How do you grip a protein surface whose chemistry changes from one end to the other? Our site offers an acidic loop with exposed backbone, a patch of aromatic and aliphatic side chains, and a basic edge, and a single antibody Fv has to negotiate all of it. The target is a putative restriction endonuclease domain-containing protein from Bacillota.

Here is the target sequence, possibly one domain of that protein: MYPAPFSVNLDADDENWVEPDISVICDKTKLTDKGCKGAPDFVIEIASPSSRKMDYSTKNALYSNAGVREYWIVDTEKERTTVYRYEEDAAPVIYLFNQEIMIGIYGDLTITIADLLD

And here is our starting Fv: VH: QVQLQQSGPRLVRPSQTLSLTCAISGDSISRYYLFWSWIRQSPSRGLEWLGRTYLTSRWTNDYAVSVKSRITVNPDTSRNQFTLQLNSVTPEDTALYYCARPNPESLYPGHDFAYWGQGTLVTVSS VL: QSALTQPASVSGSPGQSITISCTGTSSDIGLLDLVSWYQQHPDKAPKVLLYEVDERPSGVSSRFSGSKSGNTASLTISGLQAEDQADYHCSSLLDPTTMVFGGGTKLTVL

This is the structural model for those sequences.
Amino acid sequence: MYPAPFSVNLDADDENWVEPDISVICDKTKLTDKGCKGAPDFVIEIASPSSRKMDYSTKNALYSNAGVREYWIVDTEKERTTVYRYEEDAAPVIYLFNQEIMIGIYGDLTITIADLLD
Amino acid sequence: QVQLQQSGPRLVRPSQTLSLTCAISGDSISRYYLFWSWIRQSPSRGLEWLGRTYLTSRWTNDYAVSVKSRITVNPDTSRNQFTLQLNSVTPEDTALYYCARPNPESLYPGHDFAYWGQGTLVTVSS
Amino acid sequence: QSALTQPASVSGSPGQSITISCTGTSSDIGLLDLVSWYQQHPDKAPKVLLYEVDERPSGVSSRFSGSKSGNTASLTISGLQAEDQADYHCSSLLDPTTMVFGGGTKLTVL
């Protein structure tokens, strides 16, 4: 798990660099001195009013097309988490902060956002 | 400006298939995670959401439990439209049918219905 | 049956404020901050007034406001006007994949 600043070259071509708020990388061969070459498995963006439109639209498309498997948008102002499980070909699921969220790529692991915010 | 224009037959006999089309202008049907819905309205049941189609890695559908066994919603990307098919209709399917999509100001995915077609009153009768 | 309950009718006089409720039958409405509200005049398609509980689209009067508390969302119309006489509908998620509408509320302006 890698918090920002952590640079990700989404297409492994040096042309599409992003800095996700949190990245989880299962394949350690993607790790370089500069960050990650290719798509992380799981990305979390923490939305602010100024970033919200980009997180839901531009970054969603970028991460989906690059092969990210799971993408969460945590909106602290709206107190909700939007979970895209791209491998499921379904609408994203919206969770309140007090609900358990299963990390789909791990199967057994859950996170409750409210527990992390104190 | 987005507009939704409906077409299709207004009289359908019992046991047949109800088929309606919603043509889209001013936007593309192919936007990721944009919900294109069918909704109907009757005096006895009010507004009923029937189902939707949307693009993920592929075209995906969600349907209301009450019609899931009889409904199909299909995109037609070449004509920028989507269709409703409701099989095995009965007089209880008589309703005013609408297509709809969310406000562009909604967070993605938008779960509201800001743009509506003009409505098509479908009567199911012998 | 609908999981969202609205009063069948409400009434008010011009200039007053009125509130229309939309109540879930369990914790359904509390799952999501995605309640939306629609105004429908006779022979017209519904018009969205609010989305995401309290967000107002461009062109909708600030007289329309929304809130949520517990398992109930509310639409408040301030400064009631004759043209506010219409049917009002709420909607939300029933579950992550399906939407539901409330039964509707007829507003009469006296």

Every structure and outcome you will meet is a computed prediction, untested by experiment. Numbering runs sequentially along each chain, and I call binder residues heavy or light. Each round edits the best design so far, the template, and is judged against it.

## Round 1: Three loops at once

We begin with heavy Y54S/L107K and light L34V. Heavy Y54 rests on target A90 and A91 and hydrogen-bonds to the A91 backbone. Heavy L107 lies against target R52 and Y56, and light L34 against target I94.

Carrying these edits, the binder is predicted to attach far less firmly, so the template stays. No reliable pose emerges. Each edit trims nonpolar surface or adds charge, but we cannot apportion blame.

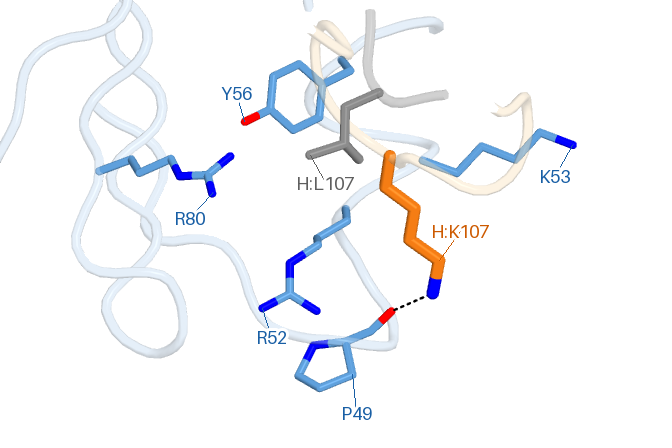
Heavy L107K is shown near target R52 and Y56, with the old side chain gray, the new one orange and target residues blue. These views use one predicted model apiece and draw its polar contacts as dashes; the discussion ignores those that don't recur across predictions.

## Round 2: Heavy position 56

Next is heavy T56R, in CDR-H2. The threonine sits against target D89 and hydrogen-bonds to it.

As far as predicted binding goes, this edit is severely detrimental, and we drop it. The binder has no dependable placement. Arginine beside aspartate sounds attractive, but perhaps this spot needs something compact.

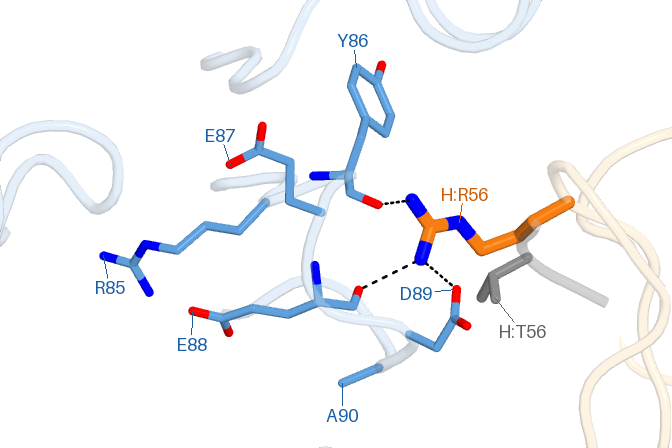
Heavy T56R is shown with target Y86, E87, E88 and D89.

## Round 3: Heavy position 57

Move one residue along, to heavy S57Y. This serine also hydrogen-bonds to target D89.

If we engineer this in, the target is expected to find the binder a much looser partner, so serine stays. There is no trustworthy pose to inspect. A rigid ring may carry the hydroxyl too far out to serve the aspartate.

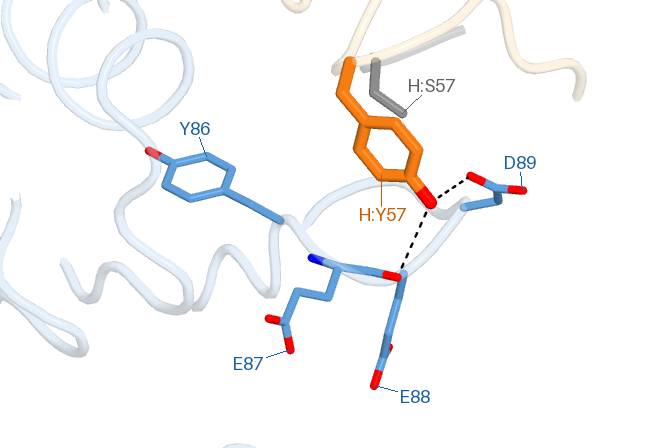
Heavy S57Y appears beside target residues Y86 through D89.

## Round 4: Heavy position 54

Now take heavy Y54I alone, replacing the tyrosine that covers target A90 and A91.

Here is the call: predicted binding is sharply down, and the template stands. The complex is left uncertain. Isoleucine is hydrophobic, but it offers neither a flat ring nor a hydroxyl for the target backbone, and either could matter.

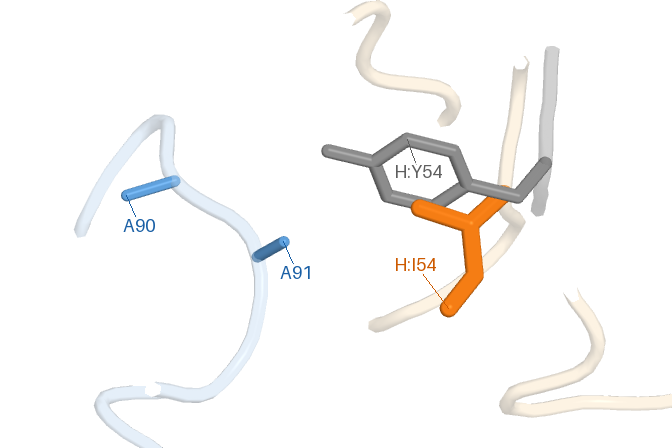
Heavy Y54I is shown with target A90 and A91.

## Round 5: Across the heavy loops

Consider heavy Y32F/S57R/E105G. Heavy Y32 only grazes target N65, heavy S57 has its hydrogen bond to target D89, and heavy E105 makes no lasting contact.

With these edits, the binder is predicted to attach more firmly, and this becomes the template. Heavy F32 settles on target N60, A61 and S64, along a helix. Heavy R57 forms a salt bridge with target D89, bonds to it through its own backbone, and hydrogen-bonds to the target Y86 backbone. Heavy G105 stays out of contact. Elsewhere, heavy Y33 gains a hydrogen bond to the target A90 backbone, and heavy Y108 meets target I94.

Plausibly, a flexible cation suits the acidic loop where tyrosine did not, and losing a hydroxyl lets the ring at heavy 32 nestle closer. But the edits arrive together, so none can claim the gain.

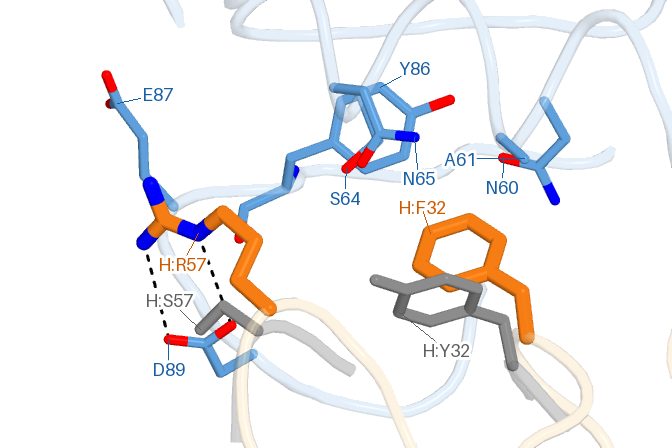
Heavy Y32F/S57R is shown with target N60, A61, S64, Y86 and D89.

## Round 6: Heavy 54 in a new setting

Heavy Y54I comes up again on the new template, where the tyrosine still contacts target A90 and A91.

For modelled binding, the edit is highly detrimental, and we keep tyrosine. Again no convincing pose appears. The same result in two backgrounds suggests that this side chain is an anchor.

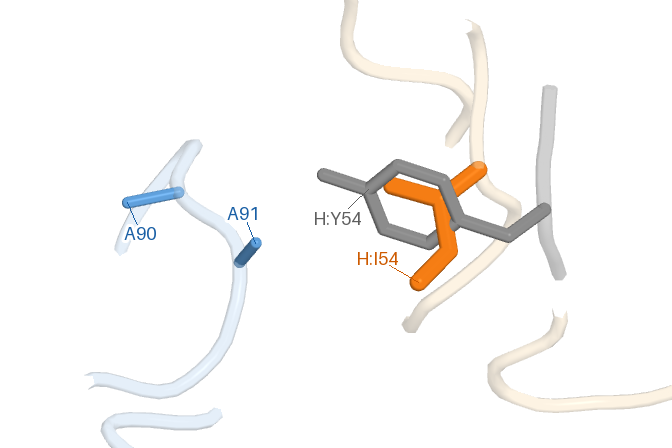
Heavy Y54I appears next to target A90 and A91.

## Round 7: Heavy position 60

Heavy T60F replaces a threonine that hydrogen-bonds to the backbone of target D89.

Build this in, and the target is predicted to find a far looser partner, so we leave it out. The phenylalanine touches target D89 but cannot supply that bond. Heavy Y33 loses its packing on target Y86 and its bond to A90, and heavy F35 parts from target A91. The ring seems to unsettle its neighbours.

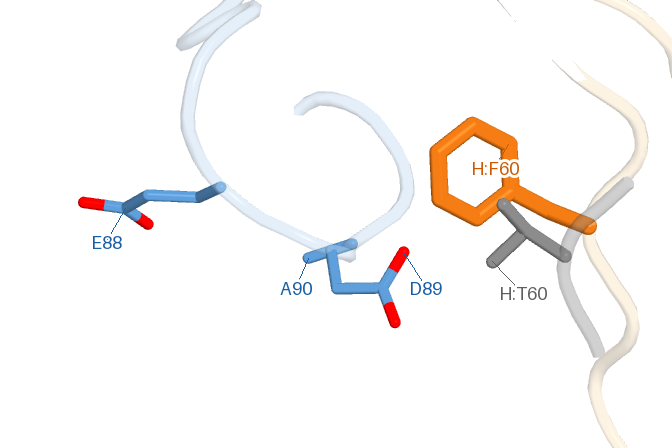
Heavy T60F is shown with target E88, D89 and A90.

## Round 8: A polar ring at heavy 60

What about heavy T60H? It exchanges that same threonine, bonded to the target D89 backbone, for a ring that can hydrogen-bond.

The call is that computed binding is far down, with no credible pose, and threonine stays. Apparently polarity is not enough, and size or reach matters too.

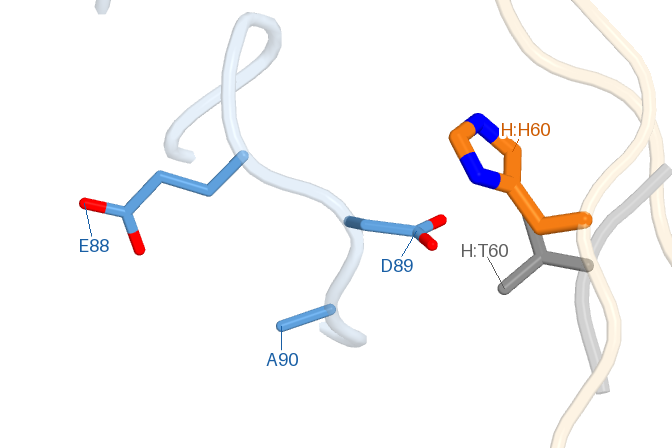
Heavy T60H appears beside target E88, D89 and A90.

## Round 9: CDR-H2 and CDR-L1

Here we combine heavy Y54M/T60N with light L34M. The old heavy residues bond to the target backbone at A91 and D89 respectively, while light L34 leans on target I94.

Carrying this set, the binder is expected to hold far less firmly, and we discard it. Its position is unresolved. Earlier rounds make both heavy edits suspects, and we learn nothing separate about the light one.

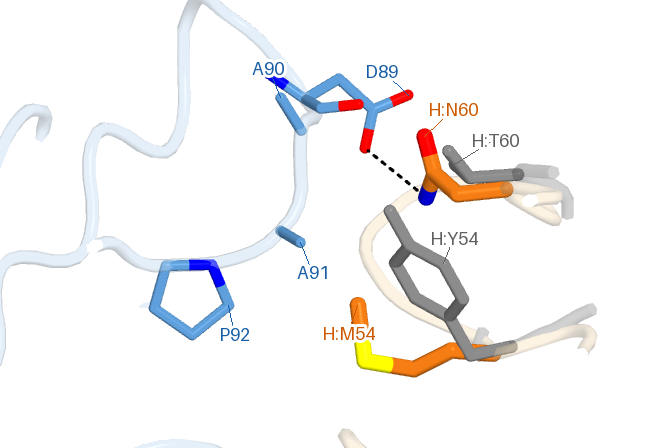
Heavy Y54M/T60N is shown with target residues D89 through P92.

## Round 10: Heavy 32, 55 and 111

Next comes heavy F32R/L55Q/H111F. Heavy F32 lies on target N60, A61 and S64, heavy L55 has no regular partner, and heavy H111 just brushes target I94.

As far as binding goes, the prediction is strongly detrimental, so the template holds. Heavy R32 hydrogen-bonds to target S64 and N65, the other new residues make no persistent contact, and heavy Y33 loses its bond to target A90. Polar bonds may be a poor trade for aromatic packing, though the other edits could also disturb their loops.

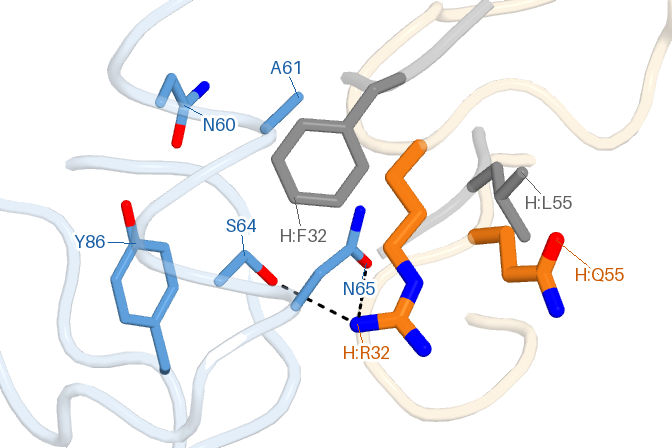
Heavy F32R/L55Q is shown with target N60, A61, S64 and N65.

## Round 11: A ring at heavy 56

Heavy T56H replaces the threonine that both touches and hydrogen-bonds to target D89.

With histidine engineered in, the target is expected to find a looser partner, and we pass on it. The ring bonds to target S64 and rests on target Y86 instead. Heavy Y33 loses target Y86, and the backbone hydrogen bonds linking heavy R57 and T60 to target D89 disappear. As with arginine, a larger residue probably disrupts the fit around that aspartate.

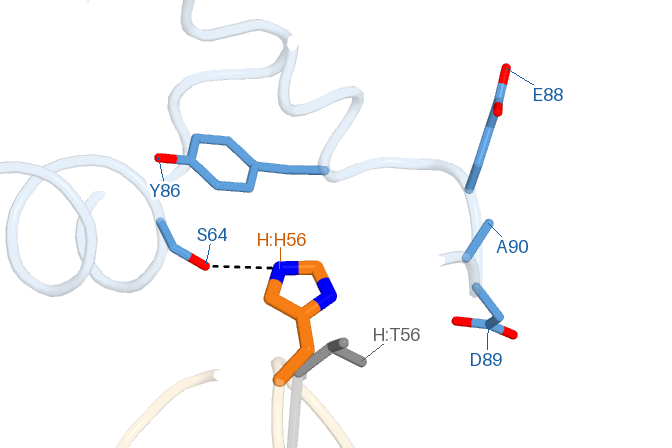
Heavy T56H is shown with target S64, Y86 and D89.

## Round 12: CDR-H1 and CDR-L1

Now we pair heavy Y33P with light L32F/L34D. Heavy Y33 sits among target Y84, Y86, A91 and P92 and bonds to the A90 backbone. Light L32 has no stable contact, and light L34 touches target I94.

Here the call is that predicted binding falls steeply, so nothing carries forward. No clear pose remains. Removing a well-surrounded ring and putting charge beside isoleucine could each be costly.

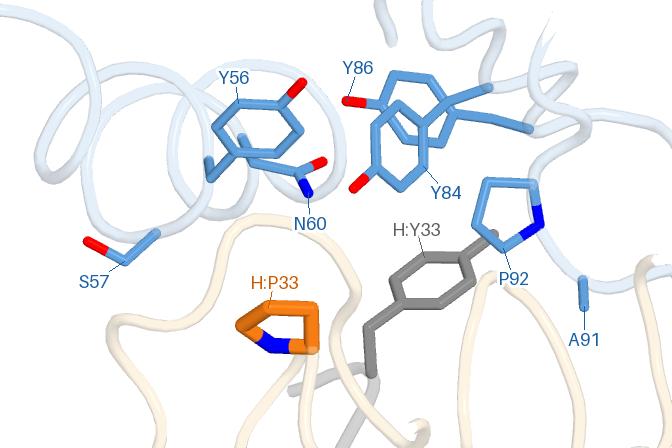
Heavy Y33P is shown with target Y84, Y86, A91 and P92.

## Round 13: Light position 52

Light E52D shortens, by one methylene, a CDR-L2 side chain that forms a salt bridge with target R80.

Carrying it, the binder is predicted to attach more firmly, and we have a new template. Light D52 pairs with target K78 as well as R80. Light D54 also engages target K78, and the light D33 backbone bonds to target R80. Heavy Y33 gains packing on target A90, although heavy F35 and Y108 let go of target A91 and I94. The shorter acid may let these basic residues gather closer to the light chain.

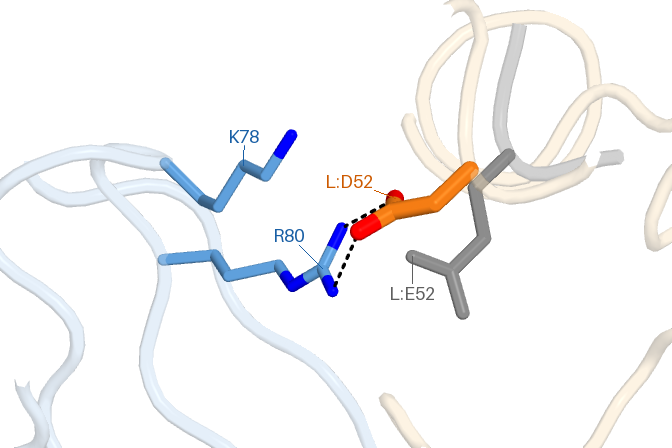
Light E52D is shown with target K78 and R80.

## Round 14: CDR-H3 and the light chain

Take heavy S106G with light G30R/D52E. Heavy S106 skims target K53, light G30 has no consistent contact, and light D52 bridges target K78 and R80.

For predicted binding, the combination is detrimental, and we keep the template. Heavy G106 finds no partner, but light R30 reaches target L96 and Q99, and heavy R57 adds hydrogen bonds to target S64 and V68. Against that, light E52 misses target K78, light D33 loses its bond to target R80, and heavy F32 leaves target Y86. Undoing the shorter acid may outweigh the new contacts, though it is not isolated here.

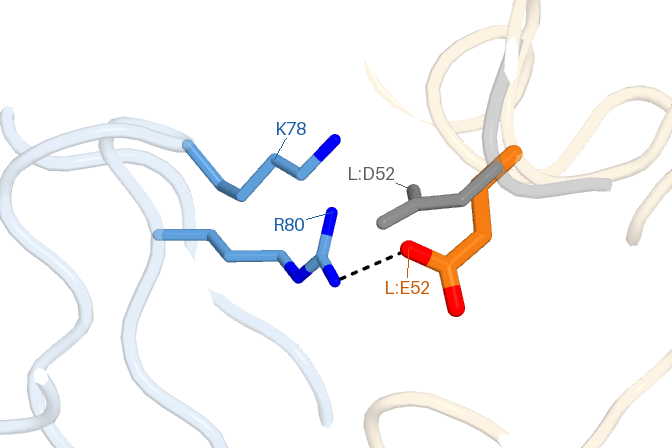
Light D52E appears beside target K78 and R80.

## Round 15: Heavy 32, 58 and 106

We turn to heavy F32V/R58K/S106P. Heavy F32 covers target N60, A61, S64 and Y86, heavy R58 forms a salt bridge with target D89, and heavy S106 grazes target K53.

Engineer these in, and the target is predicted to find a looser partner, so the template stays. Heavy V32 reaches only target A61, heavy K58 touches target D89 without the salt bridge, and heavy P106 brushes target R52 and Y56. Heavy F35 regains target A91, but heavy Y33 loses target A90. Reduced helix coverage and lost charge pairing are both plausible causes.

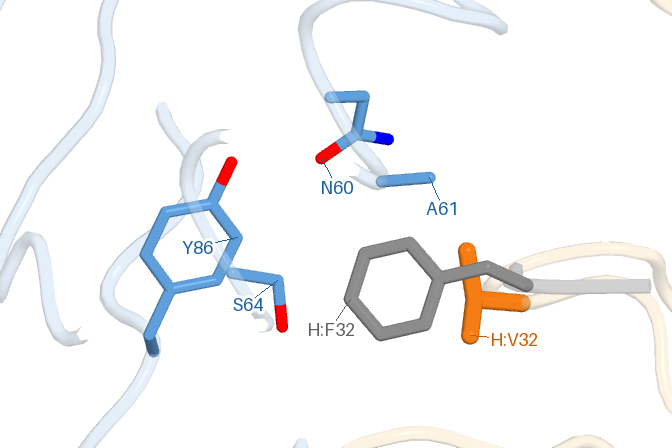
Heavy F32V is shown with target N60, A61, S64 and Y86.

## What this target wants

The best design overall is the template from round 13, carrying heavy Y32F/S57R/E105G and light E52D. It is predicted to bind far better than the start, with moderate confidence in the modelled interface.

Here is its sequence: VH: QVQLQQSGPRLVRPSQTLSLTCAISGDSISRFYLFWSWIRQSPSRGLEWLGRTYLTRRWTNDYAVSVKSRITVNPDTSRNQFTLQLNSVTPEDTALYYCARPNPGSLYPGHDFAYWGQGTLVTVSS VL: QSALTQPASVSGSPGQSITISCTGTSSDIGLLDLVSWYQQHPDKAPKVLLYDVDERPSGVSSRFSGSKSGNTASLTISGLQAEDQADYHCSSLLDPTTMVFGGGTKLTVL

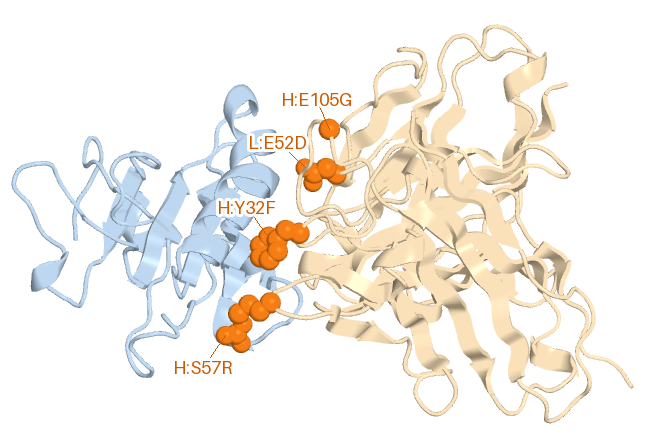
The whole final complex is shown with the target pale blue, the binder pale orange and side chains that differ from the start as orange spheres.

So what do the predictions favor? Around target D89, they favor compact, hydrogen-bonding threonines at heavy 56 and 60, with arginines at heavy 57 and 58. They favor tyrosines at heavy 33 and 54, which combine packing with bonds to the target backbone at A90 and A91, and phenylalanine at heavy 32 against the helix. The preferred residues at heavy 32, 33, 57 and 58 rest on combined edits, so hold those more loosely.

On the light chain, they favor acids at 52, 54 and 55 facing target K78 and R80, with aspartate preferred at 52. Light L34, light P96 and heavy P109 provide nonpolar cover for target V93 and I94. And they argue against bulk at heavy 56 or 60, tyrosine at heavy 57, and giving up the rings at heavy 32, 33 or 54.